Researcher: The target is an HPr domain-containing protein from Planctomycetota, possibly just one domain of it: MEQRQLDMSQETLSRKVVVGMRQGLHARPADLLAREARKWQSRIELIAESQRVNGKSILEVLTLAAEAGTRLVIEATGPDAQEALEAIGHLFERNFNEYENDNKQVF

The starting binder is a nanobody of 119 residues: EVQLVESGGGLVQPGGSLRLSCAASGRTSSILISGWFRQAPGQEREFVALINASGSWIDYSDSAKGRFTISRDNAKNTVYLQMNSLKPEDTGVYFCAANLRGVELTEYWGQGTQVTVSS

This is the structural model for those sequences.
Amino acid sequence: MEQRQLDMSQETLSRKVVVGMRQGLHARPADLLAREARKWQSRIELIAESQRVNGKSILEVLTLAAEAGTRLVIEATGPDAQEALEAIGHLFERNFNEYENDNKQVF
Amino acid sequence: EVQLVESGGGLVQPGGSLRLSCAASGRTSSILISGWFRQAPGQEREFVALINASGSWIDYSDSAKGRFTISRDNAKNTVYLQMNSLKPEDTGVYFCAANLRGVELTEYWGQGTQVTVSS
Repeated sequence: MEQRQLDMSQETLSRKVVVGMRQGLHARPADLLAREARKWQSRIELIAESQRVNGKSILEVLTLAAEAGTRLVIEATGPDAQEALEAIGHLFERNFNEYENDNKQVF
Repeated sequence: EVQLVESGGGLVQPGGSLRLSCAASGRTSSILISGWFRQAPGQEREFVALINASGSWIDYSDSAKGRFTISRDNAKNTVYLQMNSLKPEDTGVYFCAANLRGVELTEYWGQGTQVTVSS
């Protein structure tokens, strides 16, 4: 806990990401995502269509059944929301280091 | 609305085997994904093996792959974890977990069963 100056505002920040892994958002990337999300104080949610899941829970993330190419929105609400979105977004940018070609699409 | 009861833990020597069972009761027809997690003292809980309701999708952690096998018997609403070639690093409390389809996604956890691998 570094800074506690936030005033309980319920500011929600969001970021669009794409599932680039050929096997989709399967157990390994879902686990890595949940582990990263748990490092942050903010509430982390993933949204696909009308489905909203807790990004800190591997079981809920897997419920999305997000295949390769699926577009997701990540929402973060809390004192470290921006940093959390940056960290989680970085995982998606790197395709969770799964065996993909080097000409990955950006952001 | 779902209860999960683990069994089959115990003390075993390195190289040994154990079979864990997770019996589910309640609204079991709503289960989407279930499986096994473990927690060693001072560590975060980590997934071991996961399986969907039909058994058509299964995934393993790196530490479990090749040594552990998850399976299910839908007639008995039971999920199994066959653990072979056990190592001291596998020591921990093993939890069964499941989530359910519904308006509110809810995770359910068993109370855990102790697995100890030591000479």

How does it sit?

Modeller: Every structure and binding outcome here comes from computation rather than measurement. Numbering is sequential along each chain, with no antibody scheme.

The nanobody covers a mostly helical patch. Its CDR1 residue I33 rests on target L59 and L62, while framework F37 and F47 between them cover target A27, D31, I58 and L59. Framework E44 and E46 form salt bridges with target R38 and R35, respectively. In CDR2, W57 lies on target L62, and D59 hydrogen-bonds to target H26 and the backbone of A27. In CDR3, N99 hydrogen-bonds to the backbone of target L59, L105 leans on target E60 and T63, and E107 hydrogen-bonds to target S57, close to the like charge of target E60.

Researcher: Is D59G, in CDR2, a gain or a loss for binding?

Modeller: A large predicted loss. Glycine gives up the hydrogen bonds to target H26 and A27, and only grazes A27. More distant contacts go too, including the bridge from binder E44 to target R38 and the backbone bond made by binder N99. Added flexibility may unsettle the whole fit.

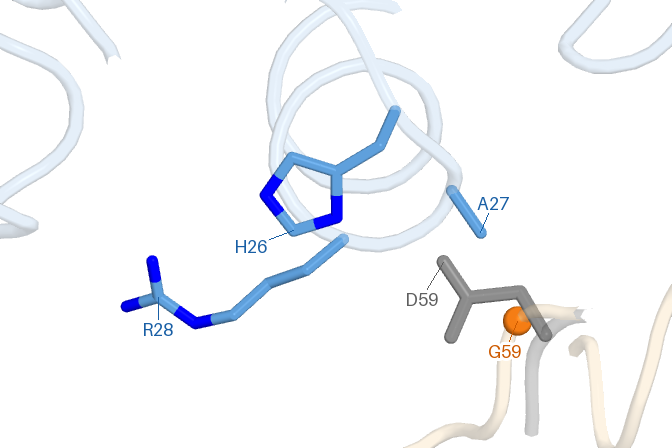
The D59G swap beside target H26, A27 and R28, with the old side chain gray, the new one orange and target residues blue. The close-ups each come from a single predicted structure, whose polar contacts are dashed; a bond that most other predictions lack is treated as absent in the text.

Researcher: Is A97P, at the base of CDR3, expected to increase affinity?

Modeller: No, a decrease is expected. Alanine hardly reaches target L59, whereas proline packs against it. The extra contact doesn't explain the decline; perhaps proline's constrained backbone suits this position poorly.

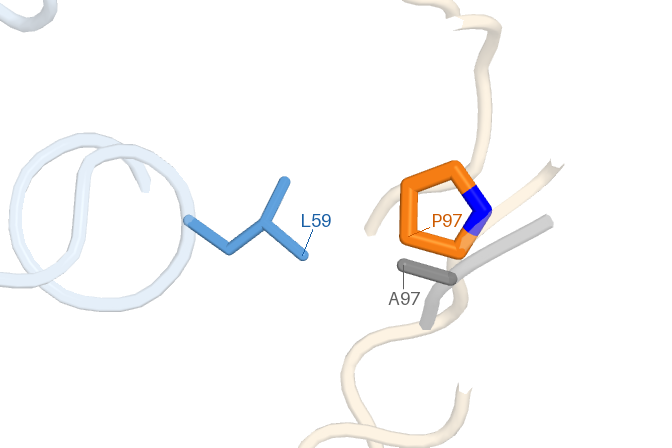
The A97P swap beside target L59.

Researcher: With N99H in CDR3, would the complex be more or less stable?

Modeller: Much less stable, as modelled. Histidine spreads over target L59, E60 and T63 but loses asparagine's hydrogen bond to the L59 backbone, and binder L105 comes off target T63. The rigid ring may fit awkwardly here.

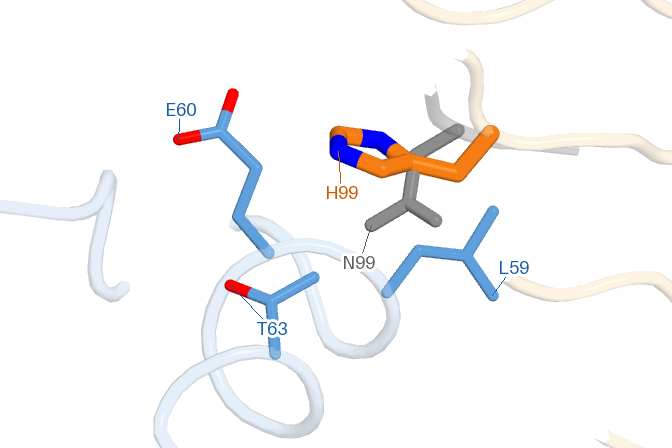
The N99H swap with target L59, E60 and T63.

Researcher: Does E107D, also in CDR3, help or hurt?

Modeller: It is predicted to hurt badly. Aspartate still bonds to target S57, touches L59 and sits near E60, although binder L105 loses target T63. Such similar contacts leave the size of the drop unexplained. A shorter side chain might have to pull the loop out of place to reach the serine.

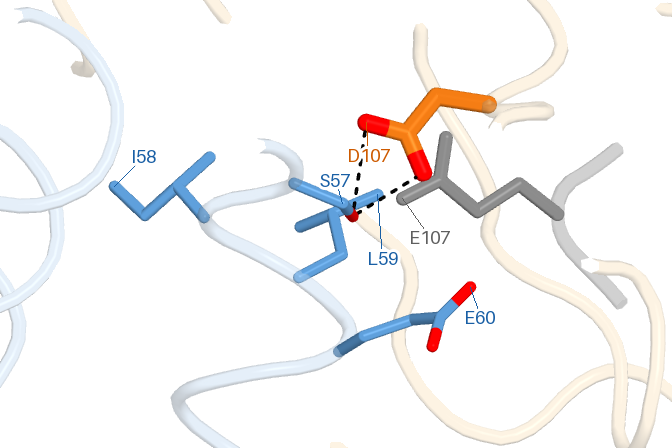
The E107D swap with target S57, I58, L59 and E60.

Researcher: Should I33G, in CDR1, raise affinity?

Modeller: No, it should lower it, by the prediction. Isoleucine covers target L59 and L62, and glycine makes no lasting contact. Binder L50 picks up target L62 and binder W57 picks up target H26, while the bridge from binder E44 to target R38 goes. The new contacts apparently cannot replace the hydrophobic cover.

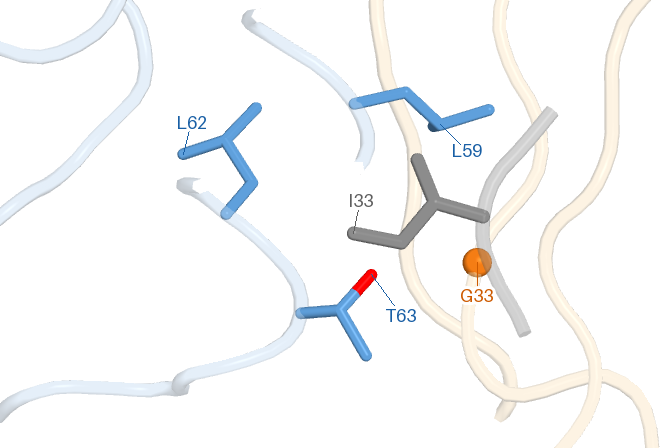
The I33G swap with target L59, L62 and T63.

Researcher: What would I58T, in the binder's CDR2, do to the stability of the complex?

Modeller: The modelled complex is more stable. Neither isoleucine nor threonine keeps a contact with the target, so the interface offers no direct explanation. The position lies between binder W57 and D59, and might influence how they are presented. This design becomes the incumbent, the best so far, and further swaps build on it.

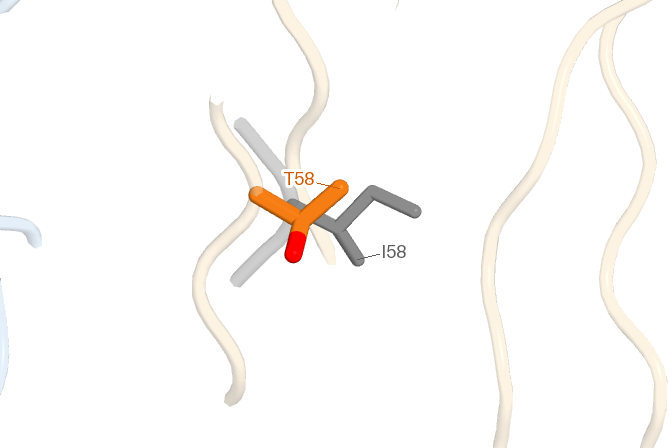
The binder's I58T swap, with no target residue close enough to draw.

Researcher: Is its neighbour's swap, W57G, a gain or a loss?

Modeller: A predicted loss. Tryptophan lies against target L62, while glycine only brushes Q105 and F107 in the target's tail. Binder L50 gains contact with target A27, but that seems a poor exchange for a broad ring covering a leucine.

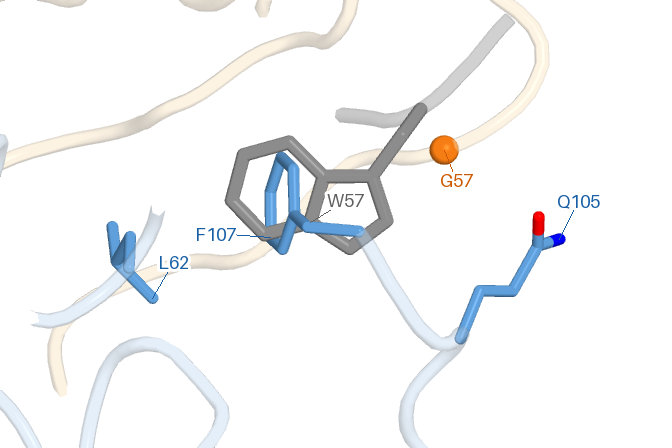
The W57G swap with target L62, Q105 and F107.

Researcher: Is N99H expected to increase affinity now that I58T is present?

Modeller: No, a large decrease is expected again. Histidine once more trades the backbone bond to target L59 for packing on L59, E60 and T63. This time binder L105 loses target E60. In both backgrounds, then, the ring seems to disturb that nearby leucine.

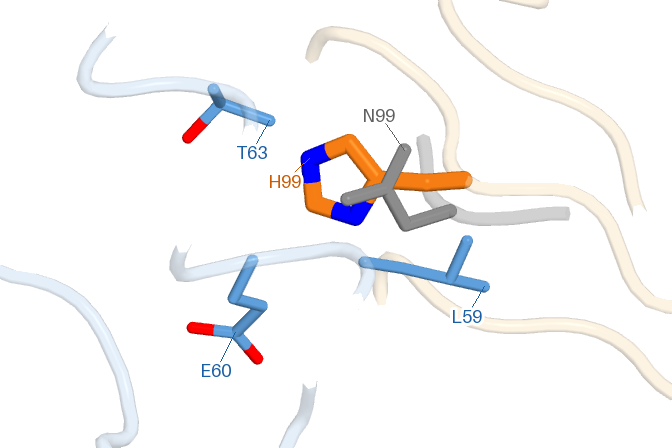
The N99H swap in the I58T background, with target L59, E60 and T63.

Researcher: And with N99L, is the complex more or less stable?

Modeller: More stable, in the prediction. Leucine also gives up the backbone bond, and packs against target L59 and E60. That bond is therefore dispensable, and its loss alone is unlikely to explain histidine's result. A flexible, nonpolar side chain probably matches target L59 better than an amide or a polar ring. The incumbent is now I58T/N99L.

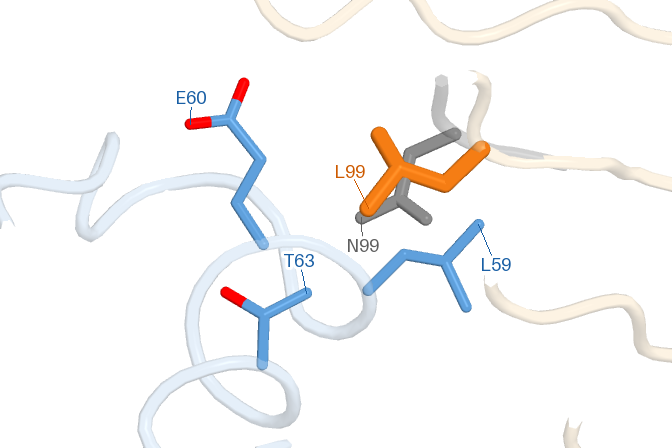
The N99L swap with target L59, E60 and T63.

Researcher: How does binding fare with L105R, in CDR3?

Modeller: It is predicted to weaken. Both leucine and arginine rest against target E60, but no salt bridge appears despite the opposite charges. Arginine may pay for being partly shielded from water without earning an ion pair.

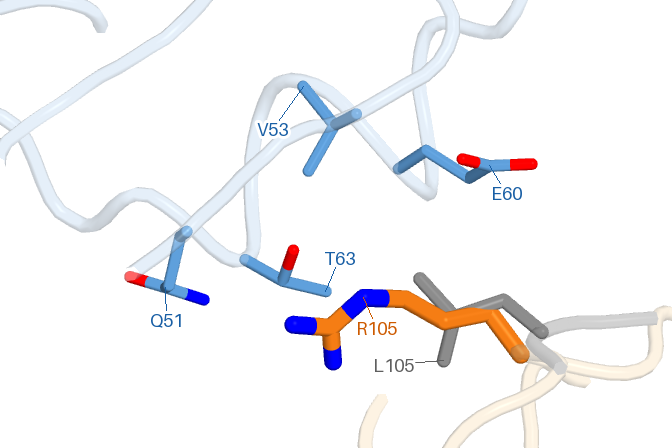
The L105R swap with target Q51, V53, E60 and T63.

Researcher: Would you expect higher affinity from A97F?

Modeller: No, far lower affinity is expected. Alanine just grazes target L59, and with phenylalanine the binder has no reliable modelled placement, so I can't describe new contacts. Taken with proline, this suggests little room for anything beyond alanine.

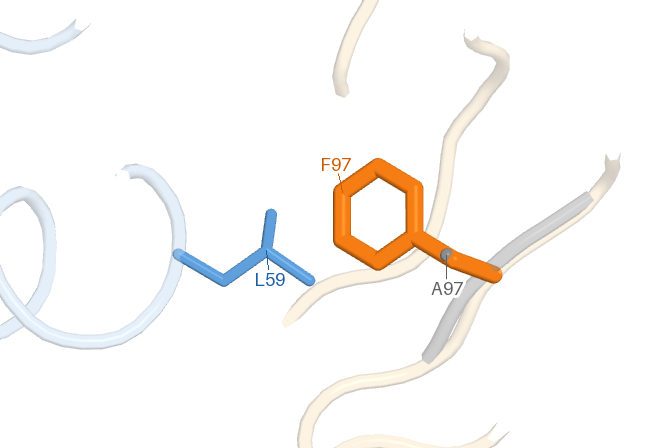
The A97F variant laid onto the earlier design's pose, beside target L59.

Researcher: Does D59A make the complex more or less stable?

Modeller: About equally stable, as computed, so the incumbent stays. Its aspartate packs on target A27 and bonds to that residue's backbone, though it lacks the starting bond to H26. Alanine merely skims A27. The backbone bond thus seems optional, and glycine's earlier loss may reflect flexibility or the different background.

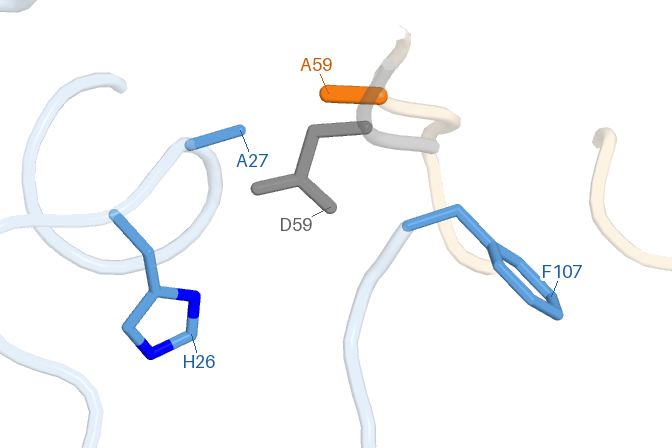
The D59A swap with target H26, A27 and F107.

Researcher: Is D59L a gain or a loss?

Modeller: A large predicted loss. The new leucine touches target A27 without the hydrogen bond. Binder F47 loses target A27, while binder L50 gains target L59. Since alanine manages without the bond, the likelier trouble is nonpolar bulk displacing its neighbours.

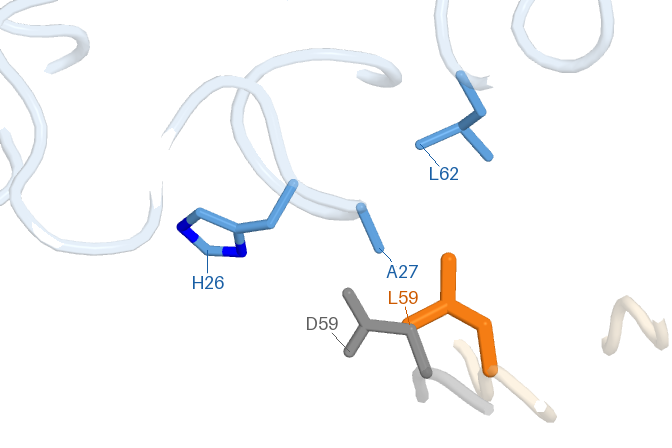
The binder's D59L swap with target H26, A27 and L62.

Researcher: Is E107L expected to improve affinity?

Modeller: No, a steep fall is expected. Leucine keeps the contact with target L59 and removes the like charge near E60, but cannot hydrogen-bond to S57. Considering aspartate's result too, this position seems to need both a polar tip and glutamate's reach.

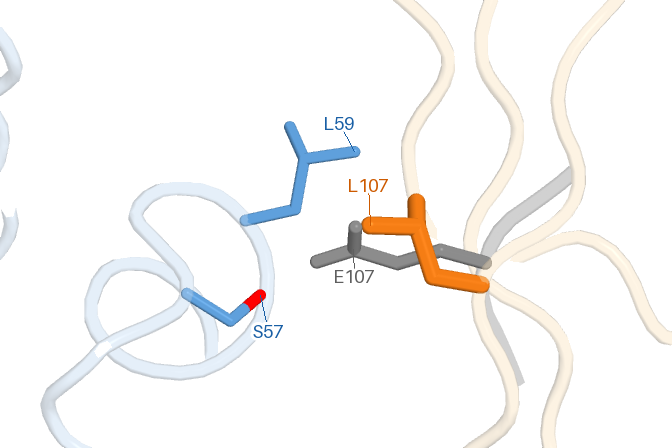
The E107L swap with target S57 and L59.

Researcher: With V103P in CDR3, how stable is the complex?

Modeller: Its predicted stability is about the same. Neither valine nor proline stays in touch with the target, and the loop appears to tolerate the restriction. The incumbent keeps valine.

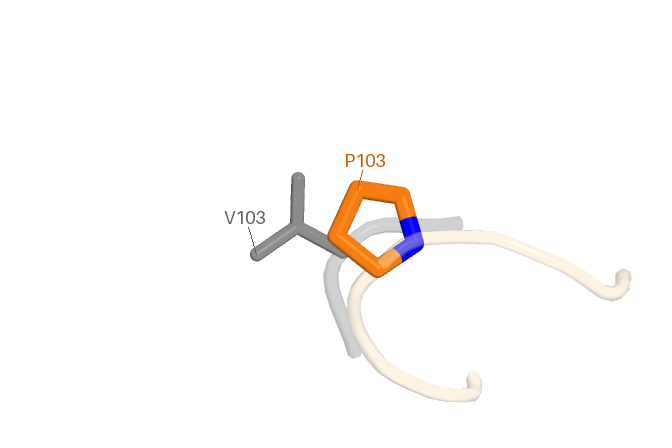
The V103P swap, with no target residue close enough to draw.

Researcher: Does binding gain or lose from L105Q?

Modeller: It loses heavily, by the prediction. Leucine's packing on target E60 dwindles to glancing contact with E60 and T63. Both polar replacements fare worse than leucine, suggesting that this spot rewards nonpolar packing even beside an acidic residue.

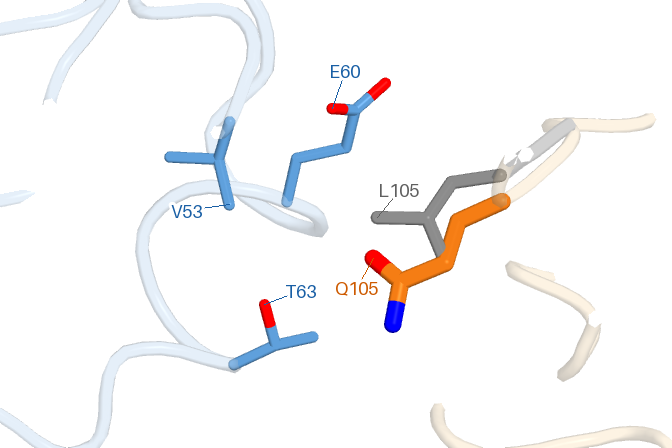
The L105Q swap with target V53, E60 and T63.

Researcher: Should L50F, in CDR2, increase affinity?

Modeller: Yes, an increase is expected. Leucine only skims target A27, I58, L59 and L62, while phenylalanine settles against A27 and L62, plausibly filling a gap. Binder W57 gains target A65, and binder D59 regains its bond to target H26. Binder E107 moves away from target L59 and the like charge of E60, and a bridge the incumbent makes from binder E44 to target R35 disappears. These shifts come together, so their shares are unclear. L50F joins the incumbent.

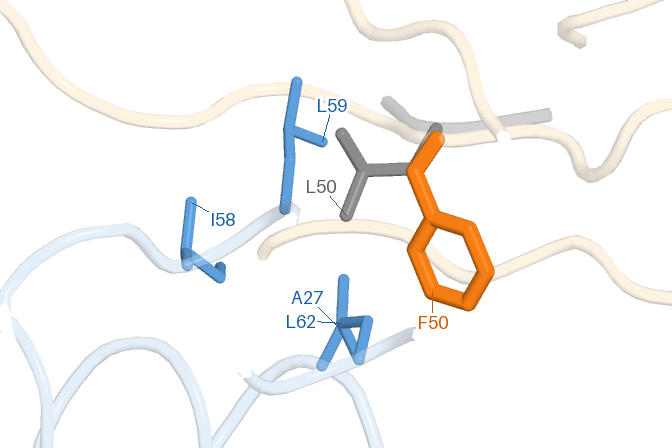
The L50F swap with target A27, I58, L59 and L62.

Researcher: Would I33K leave the complex more or less stable?

Modeller: Less stable, as modelled. Lysine keeps contact with target L62 but loses L59, and brings a charge to a hydrophobic patch. Like glycine, it points to the value of covering both leucines.

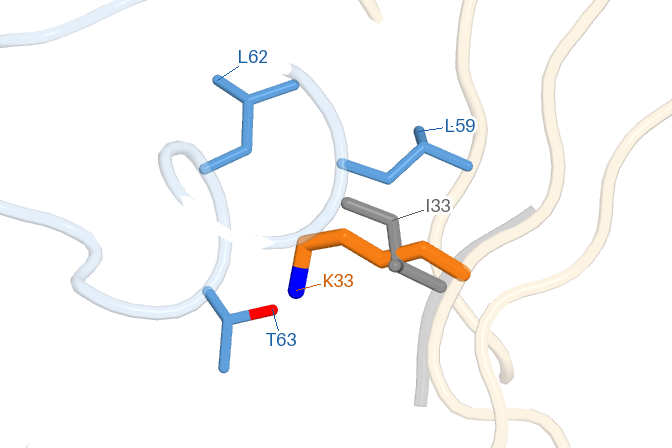
The I33K swap with target L59, L62 and T63.

Researcher: Which design comes out best overall?

Modeller: L50F/I58T/N99L, which has a confidently modelled interface and is predicted to bind far better than the start: EVQLVESGGGLVQPGGSLRLSCAASGRTSSILISGWFRQAPGQEREFVAFINASGSWTDYSDSAKGRFTISRDNAKNTVYLQMNSLKPEDTGVYFCAALLRGVELTEYWGQGTQVTVSS

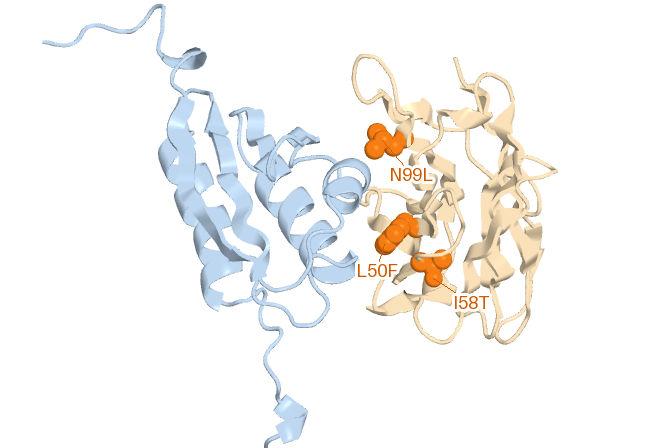
The final complex, with the target pale blue, the binder pale orange and side chains that differ from the start as orange spheres.

Researcher: What does this target want from a binder?

Modeller: The predictions favor close hydrophobic cover of target A27, I58, L59 and L62. On the binder, that means a branched nonpolar residue at 33, aromatic rings at 50 and 57, and leucines at 99 and 105, which also lie against target E60. Framework F37 and F47 contribute packing, though no swap tests them.

Among polar contacts, they favor binder E107 reaching target S57. Binder position 59 suits aspartate, which bonds to target H26 and A27, although alanine does about as well before F50 arrives. Threonine is preferred at binder 58 for reasons the contacts don't reveal, and the starting salt bridges are absent from the best design.

They disfavor glycine at binder 33, 57 or 59, lysine at 33, leucine at 59, proline or phenylalanine at 97, histidine at 99, arginine or glutamine at 105, and aspartate or leucine at 107. Extra contact seems to pay only where the side chain fits without disturbing its neighbours.